Scientist: The target is a bacterial secondary thiamine-phosphate synthase enzyme, with this sequence: MKIYQDTIIVQSNGSRPSYHNVTEQVRAIAAASGIENGMCVVQSPHTTCSVIFEEYVHDTDFNGDEFLQVDLNRILDRIIPRERTEDMEYRYPGPKHLDFLMGLDDPQYPCDPATILNGDAHIRASFFGASEAFILREGSLMIGSVGYIYFIDWDQNRSRERKCHVMIMGE

The starting design is a 76-residue minibinder: NEEEIKKLKKQMRPVRKMFDKVDAAREANKARAAASPGDGEEAESSEEKQAGYEAELSTLLRILLFLKQAVLKLEQ

The predicted pose of the binder on its target:
């Protein structure tokens, strides 16, 4: 049994959800592991980010977003809209939670309090999940001919460097 | 506290509208810069406009956060 771990660094855009196709980086990590058969876990350590498995779409808008991402953003804006305090659609963050965050001993905090107005990002991340697992067989990820691995930052209030953890486990 | 809560909630709408206006201007500036990349002074001017929009959006979000906190504290 071997375990190999690495971390992919991505930069979010800070004005809309950021979709990062990490498939080739995950393939490179799997190759570097020397593991032939097992599993690959791709995981976000961030409560406002998700990992999904999806098709790569060749049509893009002026921001470079794939049309399926444009469609997803439009649908999510209707059901989990960006927090802008319209009619108090999100109670997060409350005063106690805000006080807690502003008192953290963490380089991200204290931060510009404006960035904490991101309840939509937390809810979206909860809906999609923080990790995906893939089968590794004979050195290849079993993700088919049209499957790709995306790391998504749902936060629309700031641009940040984000971590995407990868673990290969097997033989 | 109900009258004060209603007053605070009414203040959120114009701040949100201003946010949307500045956000649209920020996106238009990005699209303009991407379509017609300049060099030297034009590139620096676009970056300065972008930074100005980012600062204004941050300020508007702080106001919205303050109003939300004020409402939540009064509801307690």
């Amino acid at each position: 049994m071997k375990i190999y771990q690495d971390t992919i660094i991505v930069q979010s855009n800070g004005s809309r959800p950021s979709y990062h196709n990490v498939t080739e980086q995950v393939r490179a990590i799997a190759a570097a592991s020397g593991i032939e058969n097992g599993m690959c876990v791709v995981q976000s350590p961030h409560t406002t980010c998700s990992v999904i498995f999806e098709e790569y779409v060749h049509d893009t808008d002026f921001n470079g977003d794939e049309f399926l991402q444009v469609d997803l953003n439009r649908i999510l804006d209707r059901i989990i809209p960006r927090e802008r305090t319209e009619d108090m659609e999100y109670r997060y963050p409350g005063p106690k939670h805000l006080d807690f965050l502003m008192g953290l001993d963490d380089p991200q905090y204290p931060c510009d309090p404006a960035t904490i107005l991101n309840g939509d990002a937390h809810i979206r991340a909860s809906f999609f999940g923080a990790s995906e697992a893939f089968i590794l067989r004979e050195g290849s990820l079993m993700i088919g001919s049209v499957g790709y691995i995306y790391f998504i930052d749902w936060d629309q209030n700031r641009s940040r460097e984000r971590k995407c953890h990868v673990m290969i486990m097997g033989e | 506290n109900e009258e004060e809560i209603k007053k605070l909630k009414k203040q959120m709408r114009p701040v949100r509208k201003m946010f949307d206006k500045v956000d649209a201007a920020r996106e238009a500036n990005k699209a303009r810069a991407a379509a017609s990349p300049g060099d030297g002074e034009e590139a620096e001017s676009s970056e300065e406009k972008q930074a100005g929009y980012e600062a204004e959006l941050s300020t508007l979000l702080r106001i919205l956060l303050f109003l939300k906190q004020a409402v939540l504290k009064l509801e307690q």

What is the site like?

Colleague: It is mostly loops, rich in charged residues, with some helical surface bearing proline, leucine and alanine. Two binder helices lie against it. The interfaces are computer models, and every effect on binding is predicted from them, not measured.

Scientist: The first trial is D20Q/L72F. What do those residues touch, and what happens?

Colleague: On binder helix 1, D20 forms a salt bridge with target R84; on helix 2, L72 rests against target M88 and P95. The variant is a better predicted binder, and both substitutions are kept. Q20 only grazes target T85, while F72 lies against target R91, G94 and P95. A flat ring may suit that glycine-proline surface, but neither substitution can be credited alone.

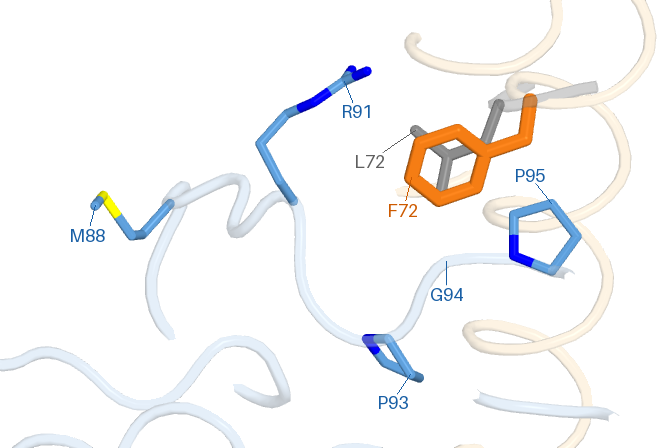
L72F beside target M88, R91, P93, G94 and P95, with the old side chain gray, the new one orange and target residues blue. Only one of the repeated predictions is pictured each time, with dashes for its possible hydrogen bonds; only those that persist from model to model count as bonds in the text.

Scientist: What does Q69M do on top of that?

Colleague: Q69, on helix 2, hydrogen-bonds to the backbone of target P93 and touches target L98. The calculation favors the substitution, so it carries forward. M69 gives up the hydrogen bond and nestles against target P95 and L98. These nonpolar neighbors probably suit a flexible, hydrophobic side chain better than an amide.

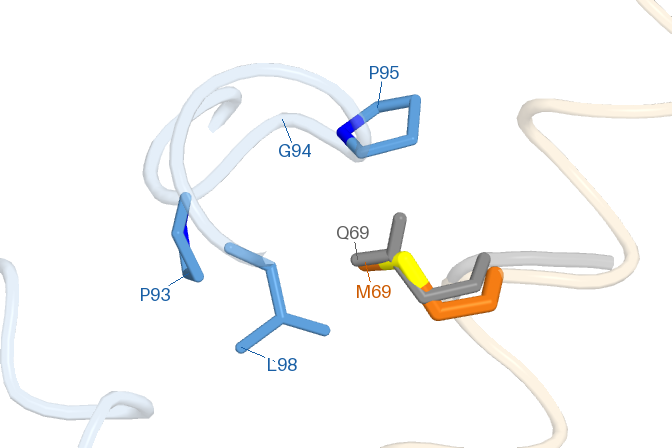
Q69M with target P93, G94, P95 and L98.

Scientist: And A31K?

Colleague: A31, on helix 1, touches target F62. The variant is about level by the score, so alanine stays. K31 still meets F62, while binder K30 loses a hydrogen bond to target S15. There seems to be room for a longer side chain, but little to gain from lysine.

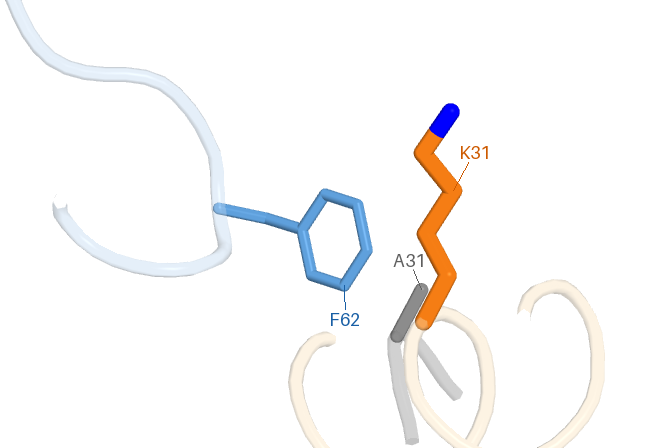
A31K next to target F62.

Scientist: How about R16Q/K30R, both on helix 1?

Colleague: Binder R16 hydrogen-bonds to the target backbone at E83, E86 and M88, lies against R84 and T85, and forms a salt bridge with D87. Binder K30 hydrogen-bonds to target S15. The pair is superior by the score and joins the best design so far. Q16 keeps those loop contacts except the salt bridge, suggesting that the backbone bonds need no charge. R30 leans on target F62, though near the target's own positively charged R16, and binder R13 gains a hydrogen bond to the backbone of target T85. Either substitution could account for the gain.

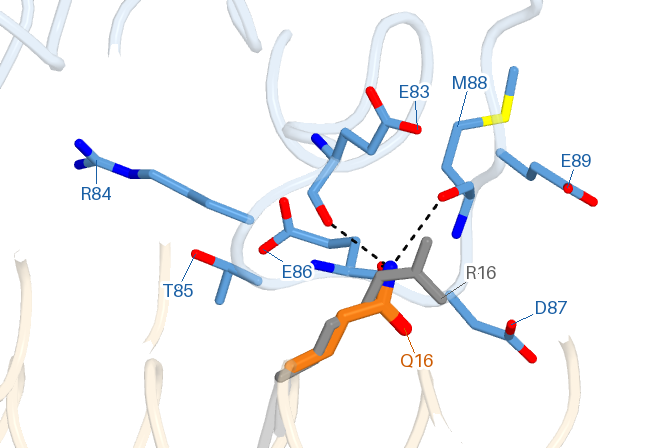
Binder R16Q with the target loop from E83 to E89.

Scientist: What comes of L64F/K68R on helix 2?

Colleague: L64 touches target R84. K68 forms a salt bridge with target E83, hydrogen-bonds to the target backbone at Y90 and Y92, and touches L117. This variant is a far poorer predicted binder and is dropped. F64 meets target L117 instead, while R68 touches target R91 and retains only the Y90 bond from lysine's network. Disrupting that network may be the cost, though this trial cannot separate the substitutions.

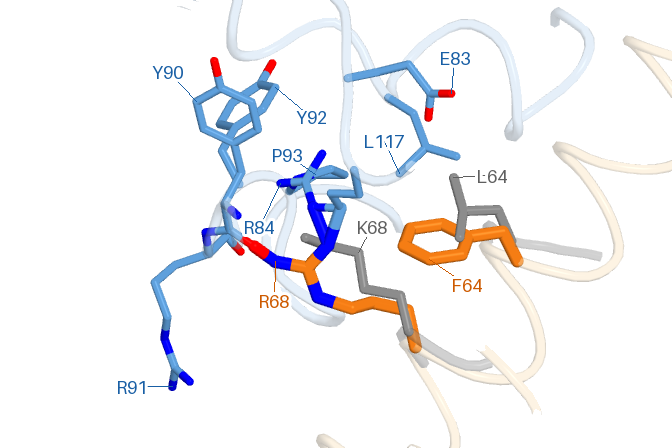
L64F/K68R with target E83, R84, Y90, R91, Y92 and L117.

Scientist: What about L61F?

Colleague: L61, on helix 2, sits against target A114 and L117. The substitution is strongly disfavored by the calculation. F61 keeps both partners and also reaches target R84 and N157, but binder R62 and L65 lose contact with A114. The bulkier ring may push its neighbors out of place.

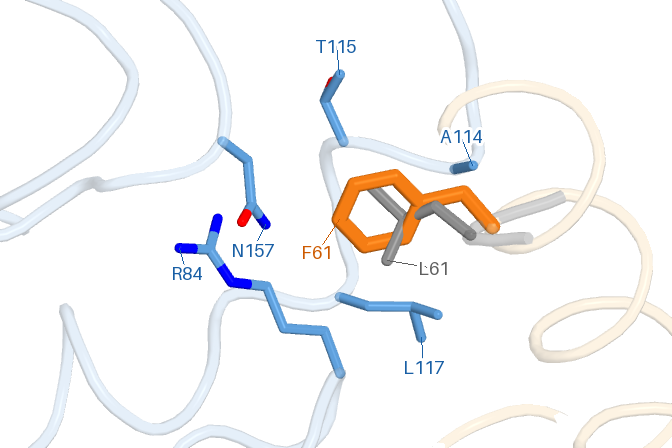
L61F among target R84, A114, L117 and N157.

Scientist: How does E27R fare?

Colleague: E27, on helix 1, rests on target F62 and hydrogen-bonds to target N63. By the score, the variant is far inferior. R27 finds no lasting partner, so both contacts go. Arginine's side chain cannot accept a hydrogen bond as glutamate's does, and its charge may be unwelcome near the target's arginines.

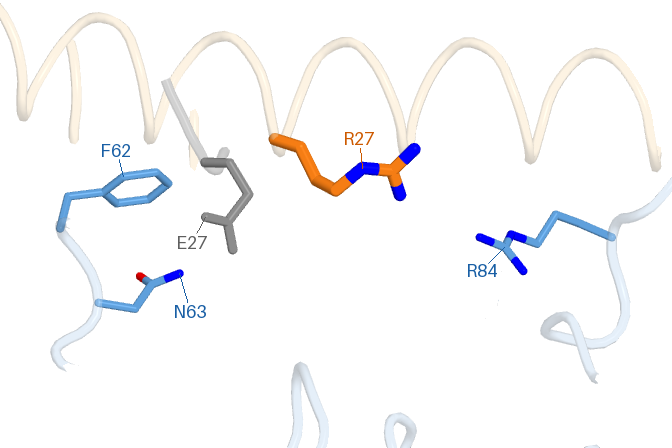
E27R with target F62, N63 and R84.

Scientist: And F19H, on the same helix?

Colleague: F19 lies against target R84. Histidine makes a much poorer predicted binder. H19 contacts target R82 instead, and binder R13 and Q16 each lose a hydrogen bond to the target backbone. The smaller, more polar ring probably supports this loop less well.

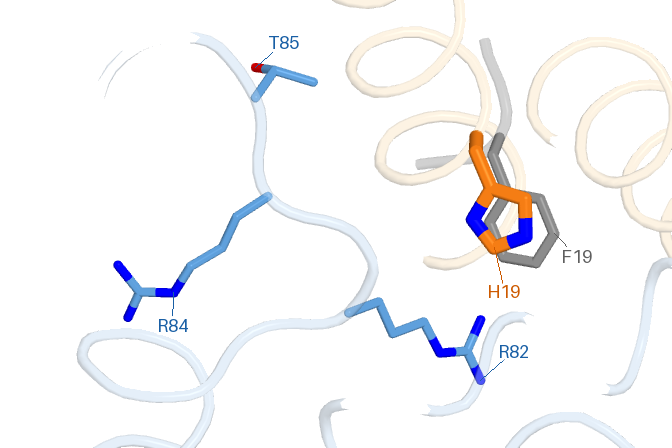
F19H with target R82, R84 and T85.

Scientist: What happens when A31K/L61F come together?

Colleague: In the best design so far, A31 touches target F62, and L61 touches target A114 and L117. The calculation heavily disfavors the pair. K31 stays on F62, and F61 again extends to target R84 and N157. Given the single substitutions, L61F is the likely cause, and lysine does not compensate.

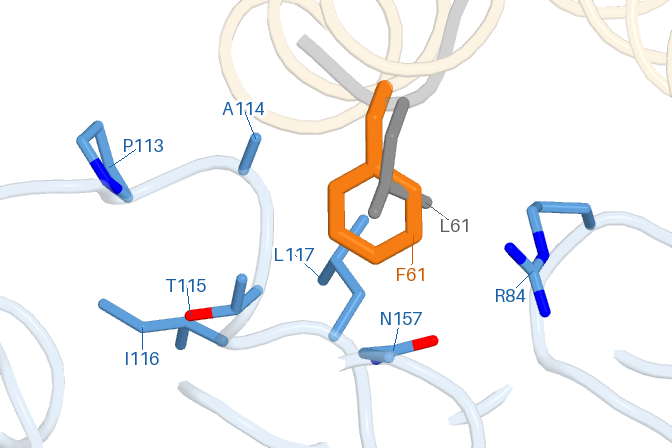
L61F with target R84, P113 through L117, and N157.

Scientist: What does A33L do?

Colleague: A33, on helix 1, has no consistent contact with the target. The variant is far inferior by the score. L33 makes none either, though binder R13 and Q16 lose some of their loop contacts. The contacts at position 33 do not explain this result.

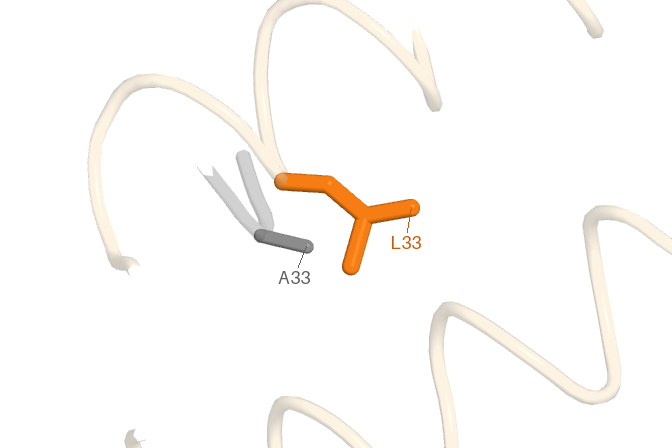
A33L, with no target residue near enough to draw.

Scientist: How about E27A/E75I?

Colleague: E27 engages target F62 and N63, while E75, near the end of helix 2, forms a salt bridge with target R91. The result is a far poorer predicted binder. It cannot be placed reliably on the target, so its new contacts are unknown. Removing polar anchors from both helices is a plausible reason, with neither singled out.

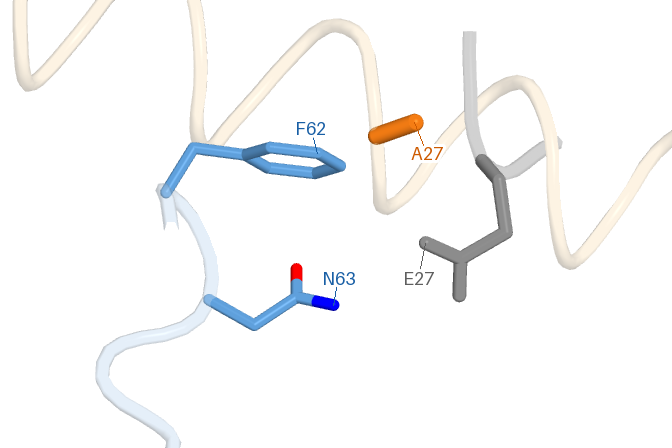
E27A beside target F62 and N63.

Scientist: And L64D/E75W?

Colleague: L64 rests against target R84, and E75 pairs with target R91. This combination is strongly disfavored by the calculation, and no dependable bound arrangement emerges. Aspartate might seem a partner for R84, but it removes leucine's nonpolar surface and suits a helix less well, while tryptophan cannot form the salt bridge. Either could matter.

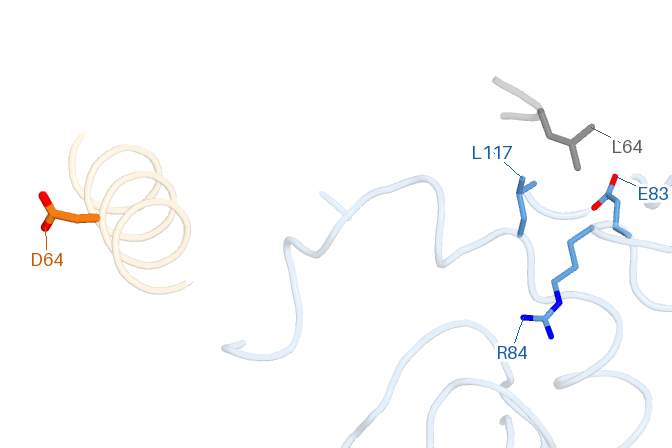
L64D laid onto the earlier design's pose, with target E83, R84 and L117.

Scientist: What of R26Y/E75W?

Colleague: R26, on helix 1, sits near the like charge of target R84, and E75 has its salt bridge to target R91. The pair is markedly inferior by the score, and its position on the target is uncertain. Any relief of repulsion is apparently outweighed. All three variants replacing E75 fare similarly, which implicates that salt bridge, but each carries a second substitution.

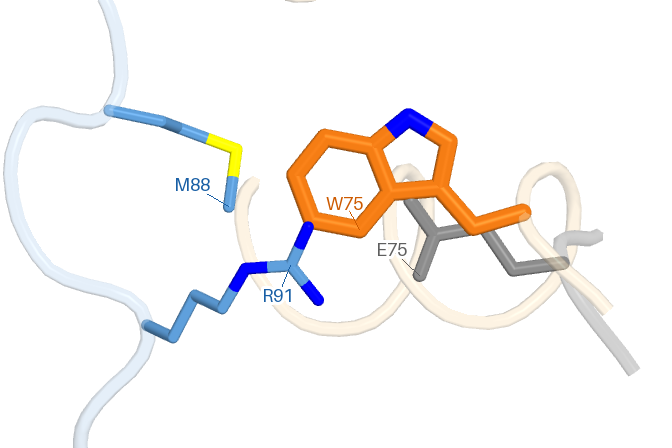
E75W with target M88 and R91.

Scientist: What does K68R do by itself?

Colleague: K68 links target E83 with the backbone of Y90 and Y92, and touches L117. Arginine gives a much poorer predicted binder. R68 keeps the salt bridge and both hydrogen bonds but loses L117, and binder R13 and Q16 lose loop contacts. Both R68 variants lack that residue's L117 contact, suggesting that lysine's compact tip fits better than a broad guanidinium group. K68R alone could thus explain the L64F/K68R result, leaving L64F's effect unknown.

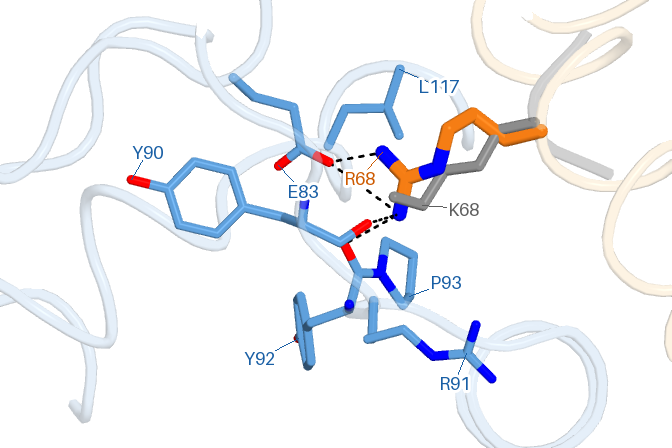
K68R with target E83, Y90, Y92 and L117.

Scientist: And E27A/L61Q?

Colleague: E27 contacts target F62 and N63; L61 contacts target A114 and L117. The calculation disfavors this variant by a wide margin and gives no trustworthy placement. Alanine cannot make the side-chain hydrogen bond, and glutamine brings a polar group to a nonpolar patch, so both may contribute.

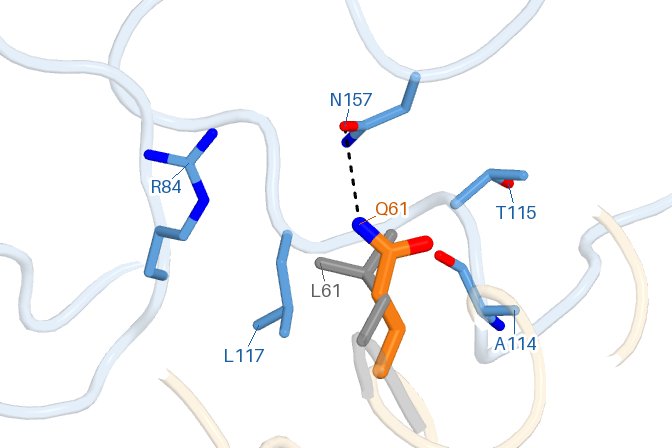
L61Q with target R84, A114, L117 and N157.

Scientist: Which design is best overall?

Colleague: The one carrying R16Q/D20Q/K30R/Q69M/L72F. It is a far better predicted binder than the start, with a confidently modelled interface. Its sequence is: NEEEIKKLKKQMRPVQKMFQKVDAAREANRARAAASPGDGEEAESSEEKQAGYEAELSTLLRILLFLKMAVFKLEQ

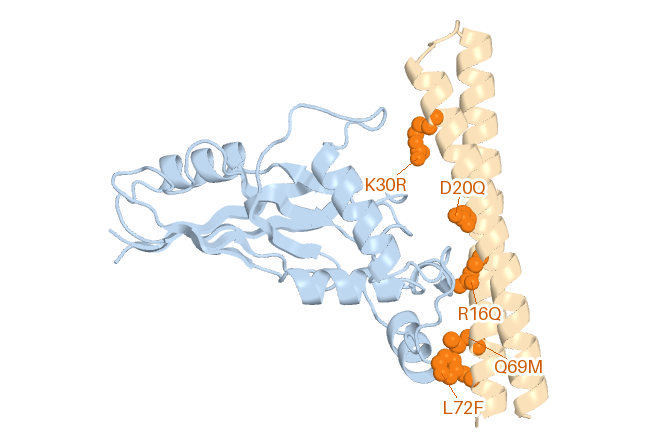
The whole final complex, with the target pale blue, the binder pale orange and side chains that differ from the start as orange spheres.

Scientist: So what does this target want from a binder?

Colleague: On helix 2, the predictions favor fitted hydrophobic side chains: L61 and L65 against target A114 and L117, methionine at 69 against target P95 and L98, and possibly an aromatic ring at 72. They favor lysine at 68, tying target E83 to the backbone of Y90 and Y92, and probably glutamate at 75, facing target R91.

On helix 1, they favor a hydrogen-bonding side chain at 16 for the target's E83 to M88 backbone, phenylalanine at 19 against target R84, and glutamate at 27 beside target F62 and N63. Position 31 tolerates lysine without benefit.

The substitutions to avoid, by these predictions, are L61F, K68R, E27R, F19H and the unexplained A33L. Replacing E75 or making binder positions 61 and 64 polar also looks risky, though that evidence comes only from paired substitutions.